Side-chain swaps in a minibinder against a type III secretion apparatus protein

The starting design was an 81-residue minibinder of four helices, modelled against a largely helical surface of a type III secretion apparatus protein from Enterobacterales.

Target sequence: MNQKHDAAENQTEDMDVVFDELCQALMEGASYKDIYGIPQSTMDGLYAYAYEFYEQGKLKEAETFFRFLSIYDFYNTDYVMGLAAVYQLTKRYEKAVELYSLAFVLAKDDYRPLFHAGQCNLMLKKSSAALHCFESTFNGSDDLELKQKSSVYLTALKKNLTESEPAEG

Starting binder sequence: MTRDAFERLLRRHLIRNAVAPSALSSETLERILEILSDDDDSTPEEKGERLLRILEASEPDLDAAEEEADELLRRWERRRR

In silico complex, binder last:
């Protein structure tokens, strides 16, 4: 009795199928740059300008370039990390954490995004999230310099927690 | 993160990009390529400023597009529950 079909459910299922097919095509290796026919040489050229603006401290300009790059090829972790770094440097820490988390999931074996997410969580006063980021980076990374940097943050965070509250059992 | 949560995050990101990228024309892309390939007397700084103006003029309101994509995704998630 409560299971009547209506046309709205059929239209919703058709939209879901269309979106799933687009998502699958993009995940199977197509990116918006491929769909729109943007040559990789064009993406590389724009990245070079984005990086130069970033190095000069022209962060609004760099943001424009990195945003374009990350929209048209979000599989490229350098583009996503560039945008996240601009958000971090302009104190938009919540957005930076979202982008660094995406970069970490996409890159798989690169812990640099997770380390930077830890720094952003400290600025957000989220000490437990920051501790998790630095612990995961220290334990998971093969990059000795990154592990050493993470260790500095871990030592400072654990010292403050121990001095402020008694350690549990 | 579960595989289902990861897949939802990825779908949300792709929907946001599908809403946003429709603002860029093929003619704009050709202009970008020409500036990058141009071997004239322009300095890198001059080329960077021209590219910046093109990208700024072509950029949609990404915050508005992101909110629209989030609303669409929330509607679909409610129907699936």
């Amino acid at each position: 009795m409560n299971q009547k079909h209506d046309a709205a459910e059929n239209q919703t299922e058709d939209m879901d199928v269309v979106f799933d097919e687009l998502c699958q095509a993009l995940m199977e290796g197509a990116s918006y740059k491929d769909i729109y026919g943007i040559p990789q040489s064009t993406m590389d050229g724009l990245y070079a300008y984005a990086y130069e603006f970033y190095e000069q401290g022209k962060l609004k300009e760099a943001e424009t370039f990195f945003r374009f790059l990350s929209i048209y090829d979000f599989y490229n972790t350098d583009y996503v990390m560039g945008l996240a770094a601009v958000y971090q440097l302009t104190k938009r820490y919540e957005k930076a954490v979202e982008l660094y988390s995406l970069a970490f999931v996409l890159a798989k074996d690169d812990y640099r995004p997770l380390f930077h997410a830890g720094q952003c969580n400290l600025m957000l006063k989220k000490s437990s999230a920051a501790l998790h980021c630095f612990e995961s980076t220290f334990n998971g990374s093969d990059d000795l310099e990154l592990k050493q940097k993470s260790s500095v943050y871990l030592t400072a965070l654990k010292k403050n927690l121990t001095e402020s509250e008694p350690a549990e059992g | 993160m579960t595989r289902d949560a990861f897949e939802r995050l990825l779908r949300r990101h792709l929907i946001r990009n599908a809403v946003a990228p429709s603002a860029l024309s093929s003619e704009t892309l050709e202009r970008i390529l020409e500036i990058l390939s141009d071997d004239d007397d322009s300095t890198p700084e001059e080329k960077g400023e021209r590219l910046l103006r093109i990208l700024e003029a072509s950029e949609p309101d990404l915050d508005a597009a992101e909110e629209e994509a989030d609303e669409l995704l929330r509607r679909w998630e409610r129907r699936r529950r």

The binder's first helix lay along a hydrophobic stretch of the target that included Phe19, Tyr32, Ile71, Phe74 and Leu102. Its second and third helices set several leucines against target Leu46, Tyr49, Phe65 and Phe68. In the following loop, binder Glu59 formed a salt bridge with target Arg67, and the fourth helix reached back to target Phe19. The structures and binding effects described here may be plausible, but all were predicted and none was measured.

(1) The first mutant combined Leu14Ile, Gly48Leu and Arg79Thr. Leu14 had rested on target Leu26 and Phe74, whereas Gly48 had only grazed target Tyr49, Phe53 and Phe65, and Arg79 target Thr12. Predicted binding was greatly reduced, and no reliable pose emerged. A leucine may not have fitted where glycine faced three aromatic rings, or the β-branched isoleucine may have disturbed the first helix, but the swaps could not be judged separately.

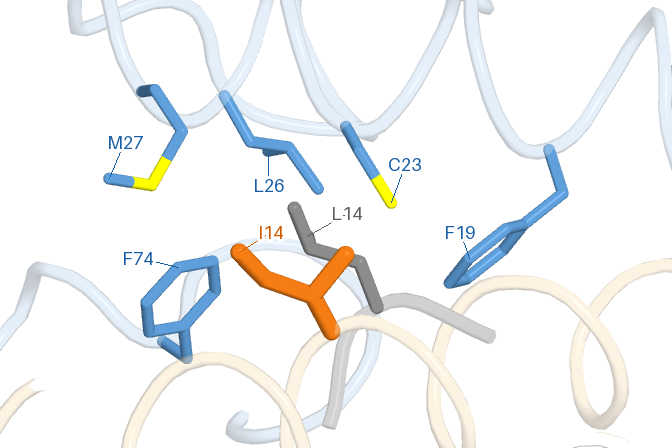
Leu14Ile beside target Phe19, Cys23, Leu26, Met27 and Phe74, with the old side chain in gray, the new one in orange and target residues in blue. In every panel, a dashed line is a polar contact in that particular model; the text goes by what most predictions agree on, which may be fewer bonds.

(2) Leu51Tyr altered a third-helix residue that had nestled among target Leu46, Tyr49 and Phe65. The predicted effect was strongly negative, and the starting design remained the running best. The mutant could not be placed with confidence. The site probably lacked room for a rigid ring, and burying a hydroxyl could have added to the cost.

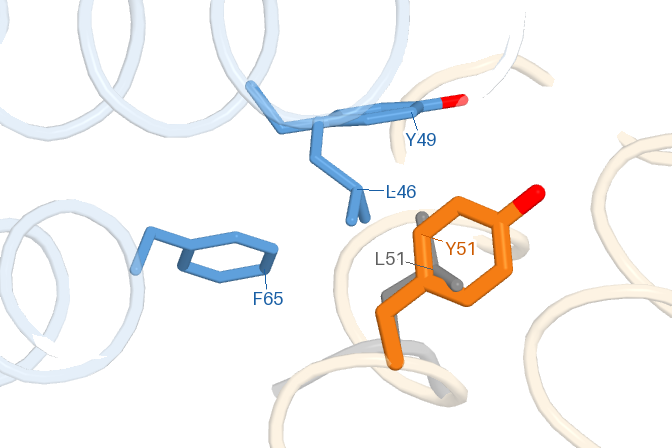
Leu51Tyr with target Leu46, Tyr49 and Phe65.

(3) Leu51Phe changed the same leucine, together with Glu59Trp and Arg80Asn. Glu59 had paired with target Arg67, and Arg80 had lightly brushed target Asp20. Predicted binding was sharply reduced, with no trustworthy pose to inspect. Phenylalanine has no hydroxyl, so the result was consistent with a limit on size or shape at position 51, although removing the salt bridge could also have contributed.

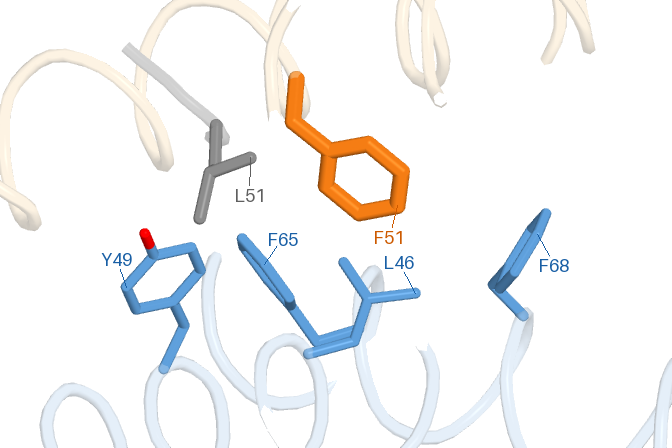
Leu51Phe with target Leu46, Tyr49, Phe65 and Phe68.

(4) Ala18Pro and Glu49Lys were combined with Leu51Tyr. The backbone of Ala18 had hydrogen-bonded to target Tyr32, Glu49 had just reached target Phe53, and Leu51 had occupied its hydrophobic site. The predicted effect was large and negative, and the binder's placement was uncertain. Proline tends to break helices, but Leu51Tyr had been very damaging alone, so little could be learned about its companions.

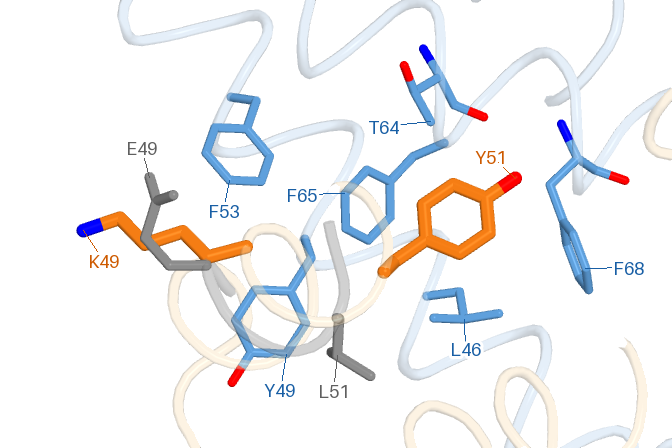
Leu51Tyr and Glu49Lys, laid onto the earlier design's pose, near target Leu46, Tyr49, Phe53 and Phe65.

(5) The next mutant carried Arg11Tyr, Leu33Lys and Pro44Glu. Arg11 had made no consistent contact, while Leu33 and Pro44 had only skimmed target Thr42 and Tyr49, respectively. Predicted binding was improved, and all three swaps passed into the running best. Tyr11 lay against target Phe19, which binder Leu72 no longer covered. Lys33 rested on target Pro39 and Thr42, and Glu44 hydrogen-bonded to target Tyr49. The gain plausibly came from engaging positions that had done little, though no single swap could be credited.

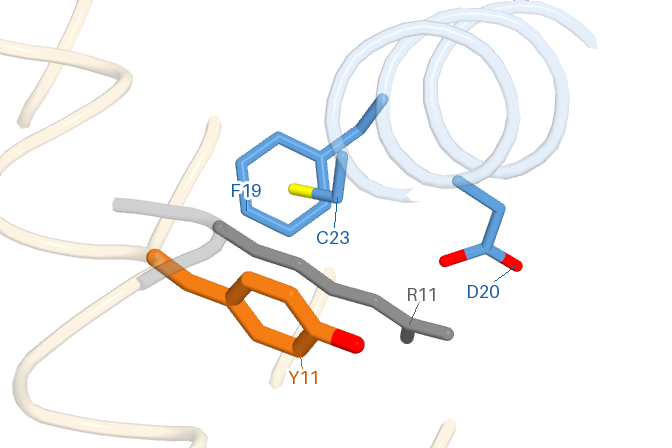
Arg11Tyr with target Phe19, Asp20 and Cys23.

(6) Ala18Phe enlarged the residue whose backbone had bonded to target Tyr32. Predicted binding was essentially unchanged, and the swap was not kept. The phenylalanine made only glancing contact with Tyr32, and the hydrogen bond was no longer seen. The ring apparently found nothing useful to cover, and the bond seemed dispensable.

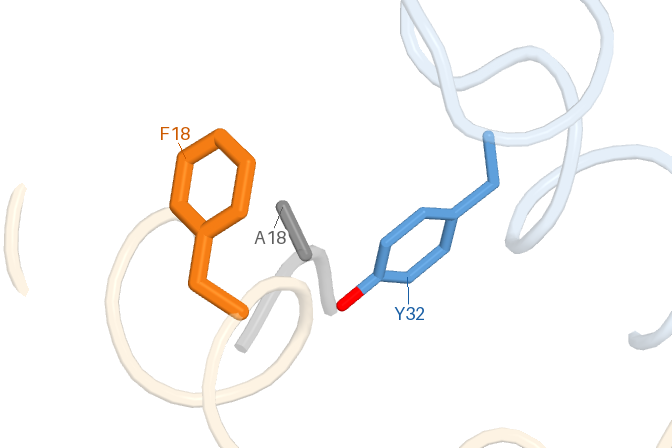
Ala18Phe with target Tyr32.

(7) Ala18Ile, Lys33Val and Glu59Trp were made together. The old residues had supplied, in turn, the backbone bond to target Tyr32, the contacts with target Pro39 and Thr42, and the salt bridge to target Arg67. The effect on predicted binding was negative. Ile18 met target Phe19, Leu22 and Tyr32, and Trp59 spread over target Arg67, Phe68 and Ile71, but Val33 scarcely reached Thr42. Elsewhere, binder Glu66 gained salt bridges to target Arg67 and Lys95, and binder Leu24 left target Ile38. The new contacts seemingly did not repay the loss of those made by Glu59 or Lys33.

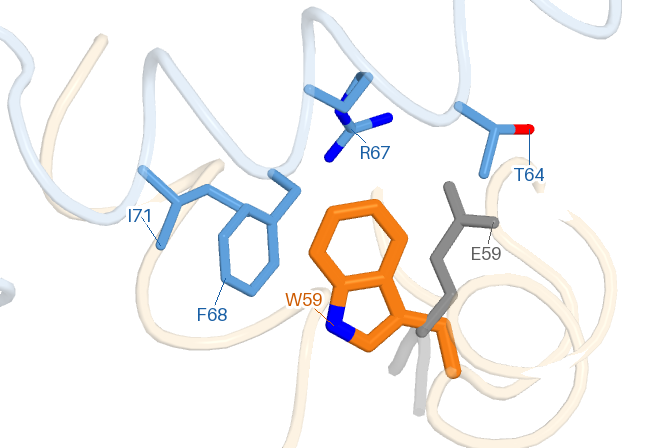
Glu59Trp with target Thr64, Arg67, Phe68 and Ile71.

(8) Pro21Ala replaced a proline late in the first helix. It had touched target Tyr32, Ile71 and Tyr72 in the starting design but held no stable contact in the running best. Predicted binding was greatly improved, making this mutant the new running best. The pose shifted, and Ala21 settled among target Tyr32, Tyr36 and Tyr72, with a backbone hydrogen bond to Tyr72. Along the same helix, Phe6 gained target Leu102, the Leu14 backbone bonded to target Tyr32, and Tyr11 moved from target Phe19 to Met27. Alanine favors helices and restores the amide hydrogen that proline lacks, which probably let the whole helix seat better.

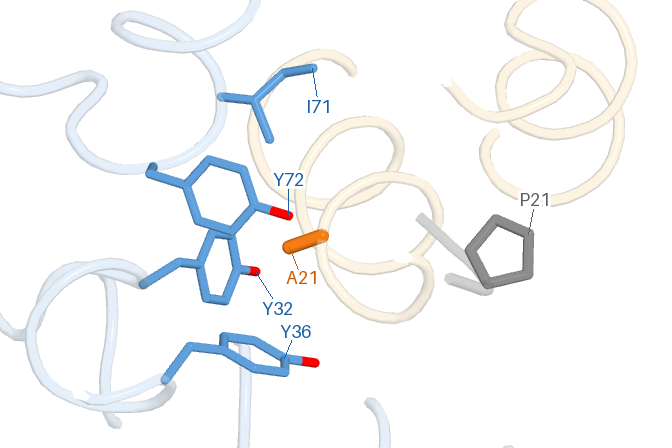
Pro21Ala, with the old binder laid onto the new pose, among target Tyr32, Tyr36, Ile71 and Tyr72.

(9) Leu9Ile, Tyr11Leu and Leu36His followed. Leu9 had lain on target Glu98 and Leu102, Tyr11 on target Met27, and Leu36 across target Thr42, Gly45, Leu46 and Tyr49. The predicted effect was neutral, so the running best stood. Ile9 kept the same partners, and Leu11 touched target Cys23 as well as Met27. His36 gave up Leu46 and Tyr49 but hydrogen-bonded to the backbone of target Ser41. Other contacts came and went, suggesting either tolerant positions or effects that cancelled.

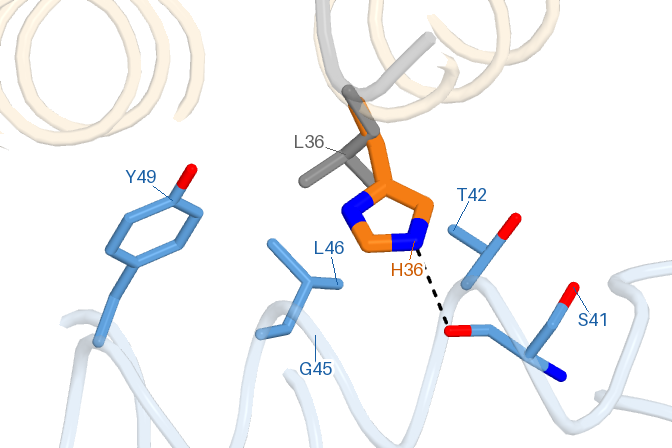
Leu36His with target Ser41, Thr42, Gly45, Leu46 and Tyr49.

(10) Another mutant joined Leu9Lys, Ile15Leu and Leu72Arg. Leu9 had contacted target Glu98 and Leu102, and both Ile15 and Leu72 had leaned on target Phe19 in the running best. Predicted binding was about the same, and none of the swaps was retained. Lys9 kept only Glu98. Leu15 and Arg72 both stayed on Phe19, the former adding target Cys23 and the latter a salt bridge to target Asp16. These gains may have been offset by thinner coverage of target Leu102 and Tyr32.

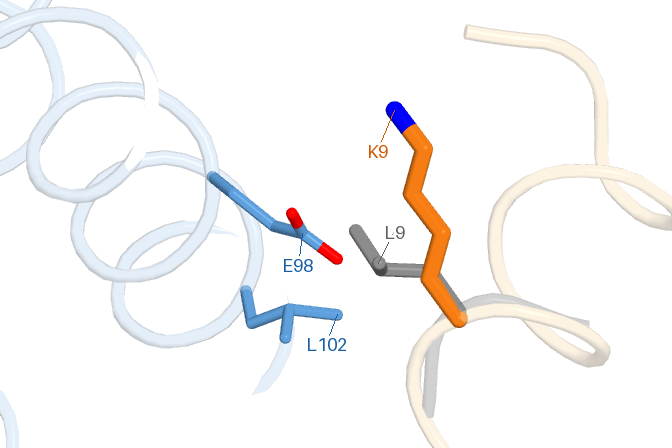
Leu9Lys with target Glu98 and Leu102.

(11) Glu59Asn put a shorter, neutral side chain in place of the partner of target Arg67. On its own, this swap reduced predicted binding. Asn59 made only marginal contact with target Arg67 and Ile71. Loss of the salt bridge was the likely cause, a reading that also fitted both mutants containing Glu59Trp.

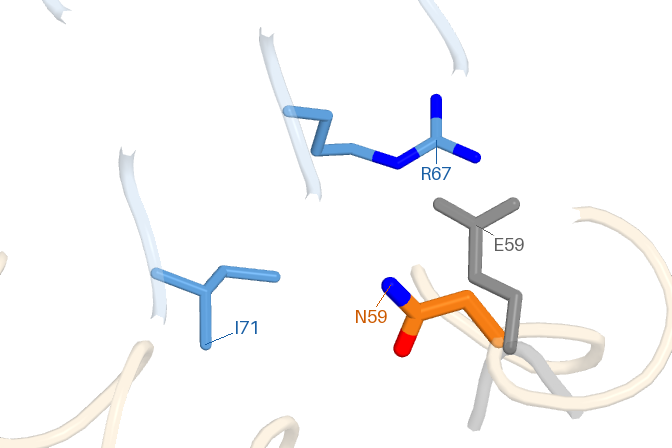
Glu59Asn with target Arg67 and Ile71.

(12) Trp76Tyr exchanged a fourth-helix ring that had rested on target Phe19. The predicted effect was negligible, and tryptophan stayed. Tyr76 preserved that contact and also reached target Asp20, so the smaller aromatic side chain appeared to do the same job.

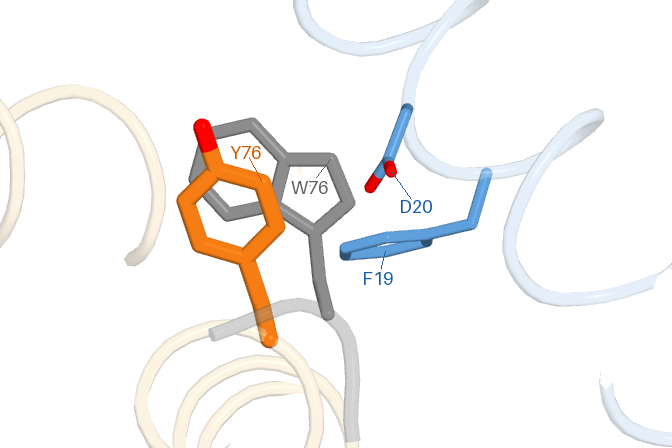
Trp76Tyr with target Phe19 and Asp20.

(13) Arg75Glu reversed the charge of a residue that had only brushed target Thr12 and Asp16. Predicted binding was effectively unchanged, as was the running best. Glu75 had no lasting contact, and the salt bridge between binder Arg79 and target Asp20 disappeared. Charge pairs here seemed to matter less than the one at target Arg67, perhaps because they were more exposed to water.

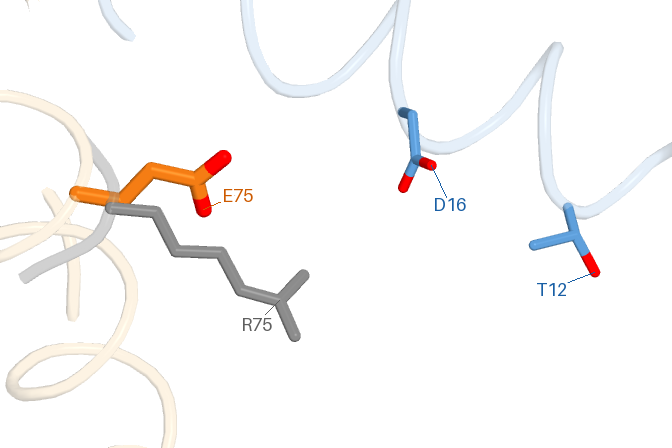
Arg75Glu with target Thr12 and Asp16.

(14) Glu44Pro restored the original residue where glutamate had hydrogen-bonded to target Tyr49. There was no clear predicted effect, and Glu44 was retained. Pro44 hardly reached Tyr49, while binder Leu14 and Asn17 lost contacts with target Tyr32. The Glu44 bond thus seemed unnecessary in this background. The fifth mutant may have owed more to its other swaps, although the pose had shifted since then.

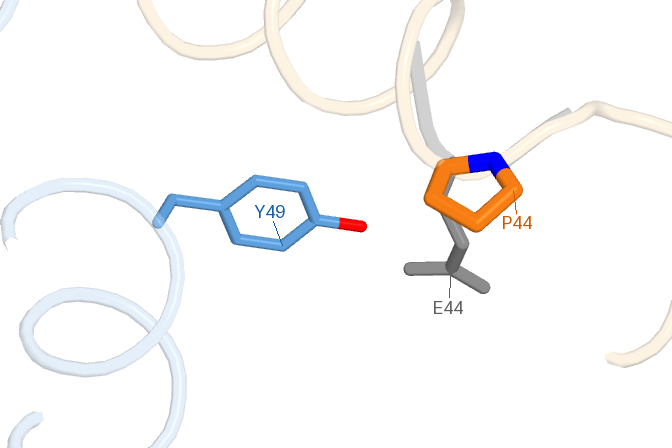
Glu44Pro with target Tyr49.

(15) Leu55Phe enlarged a third-helix residue that had sat against target Phe65 and Phe68. The predicted effect was negative. Phe55 kept both partners and added target Leu46 and Thr64, so the contacts alone did not explain the decline. As proposed for position 51, a ring may have crowded a site that leucine already filled.

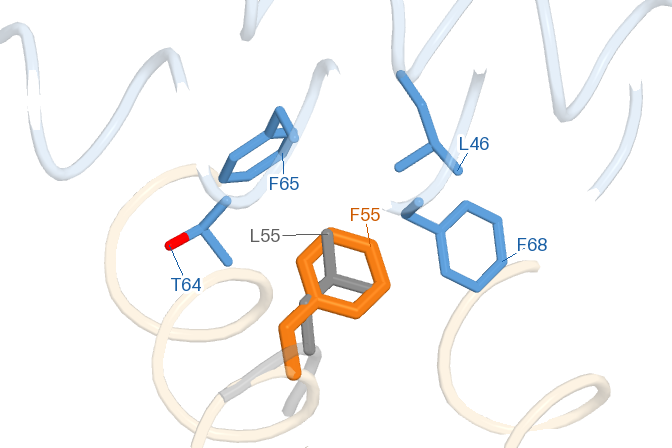
Leu55Phe with target Leu46, Thr64, Phe65 and Phe68.

The best design overall was the eighth mutant, which carried Arg11Tyr, Pro21Ala, Leu33Lys and Pro44Glu. Its predicted binding was greatly improved over the start, and its interface was modelled with confidence.

Final binder sequence: MTRDAFERLLYRHLIRNAVAASALSSETLERIKEILSDDDDSTEEEKGERLLRILEASEPDLDAAEEEADELLRRWERRRR

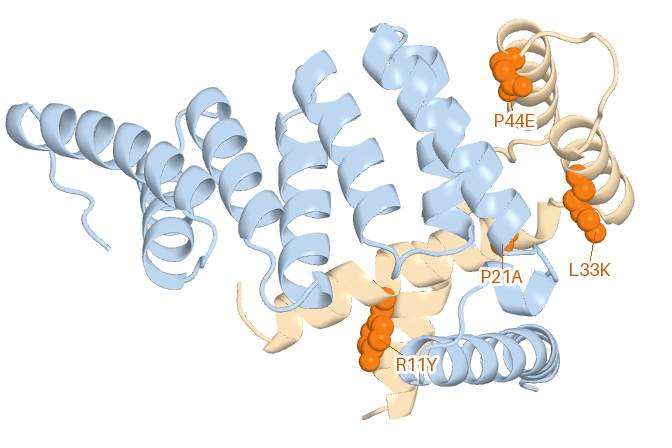
The final complex, with the target in pale blue, the binder in pale orange and the side chains that differ from the start as orange spheres.

Taken together, the predictions favored a first helix seated closely along the target, with alanine rather than proline at position 21, facing target Tyr32, Tyr36 and Tyr72. This was the only gain traced to a single swap. Binder Phe6, Leu10, His13, Leu14 and Asn17 supplied much of that helix's remaining contact, though none was tested alone. The predictions also favored leucines at positions 51 and 55 against the hydrophobic patch around target Phe65, and a glutamate at 59 to pair with target Arg67. Binder Tyr11, Lys33 and Glu44 were favorable as a group, although Glu44 later appeared dispensable.

Latitude was greater at binder positions 9, 11, 15, 18, 36, 72, 75 and 76, where at least one alternative left predicted binding about the same, sometimes only as part of a combination. The swaps at 15, 72 and 76 all preserved contact with target Phe19. The predictions argued against aromatic rings at 51 or 55, proline at 21 and loss of the negative charge at 59, and they gave grounds for caution about isoleucine at 14 and bulk at 48. Additional contacts did not reliably improve predicted binding, which appeared to depend more on side chains that fitted the available space.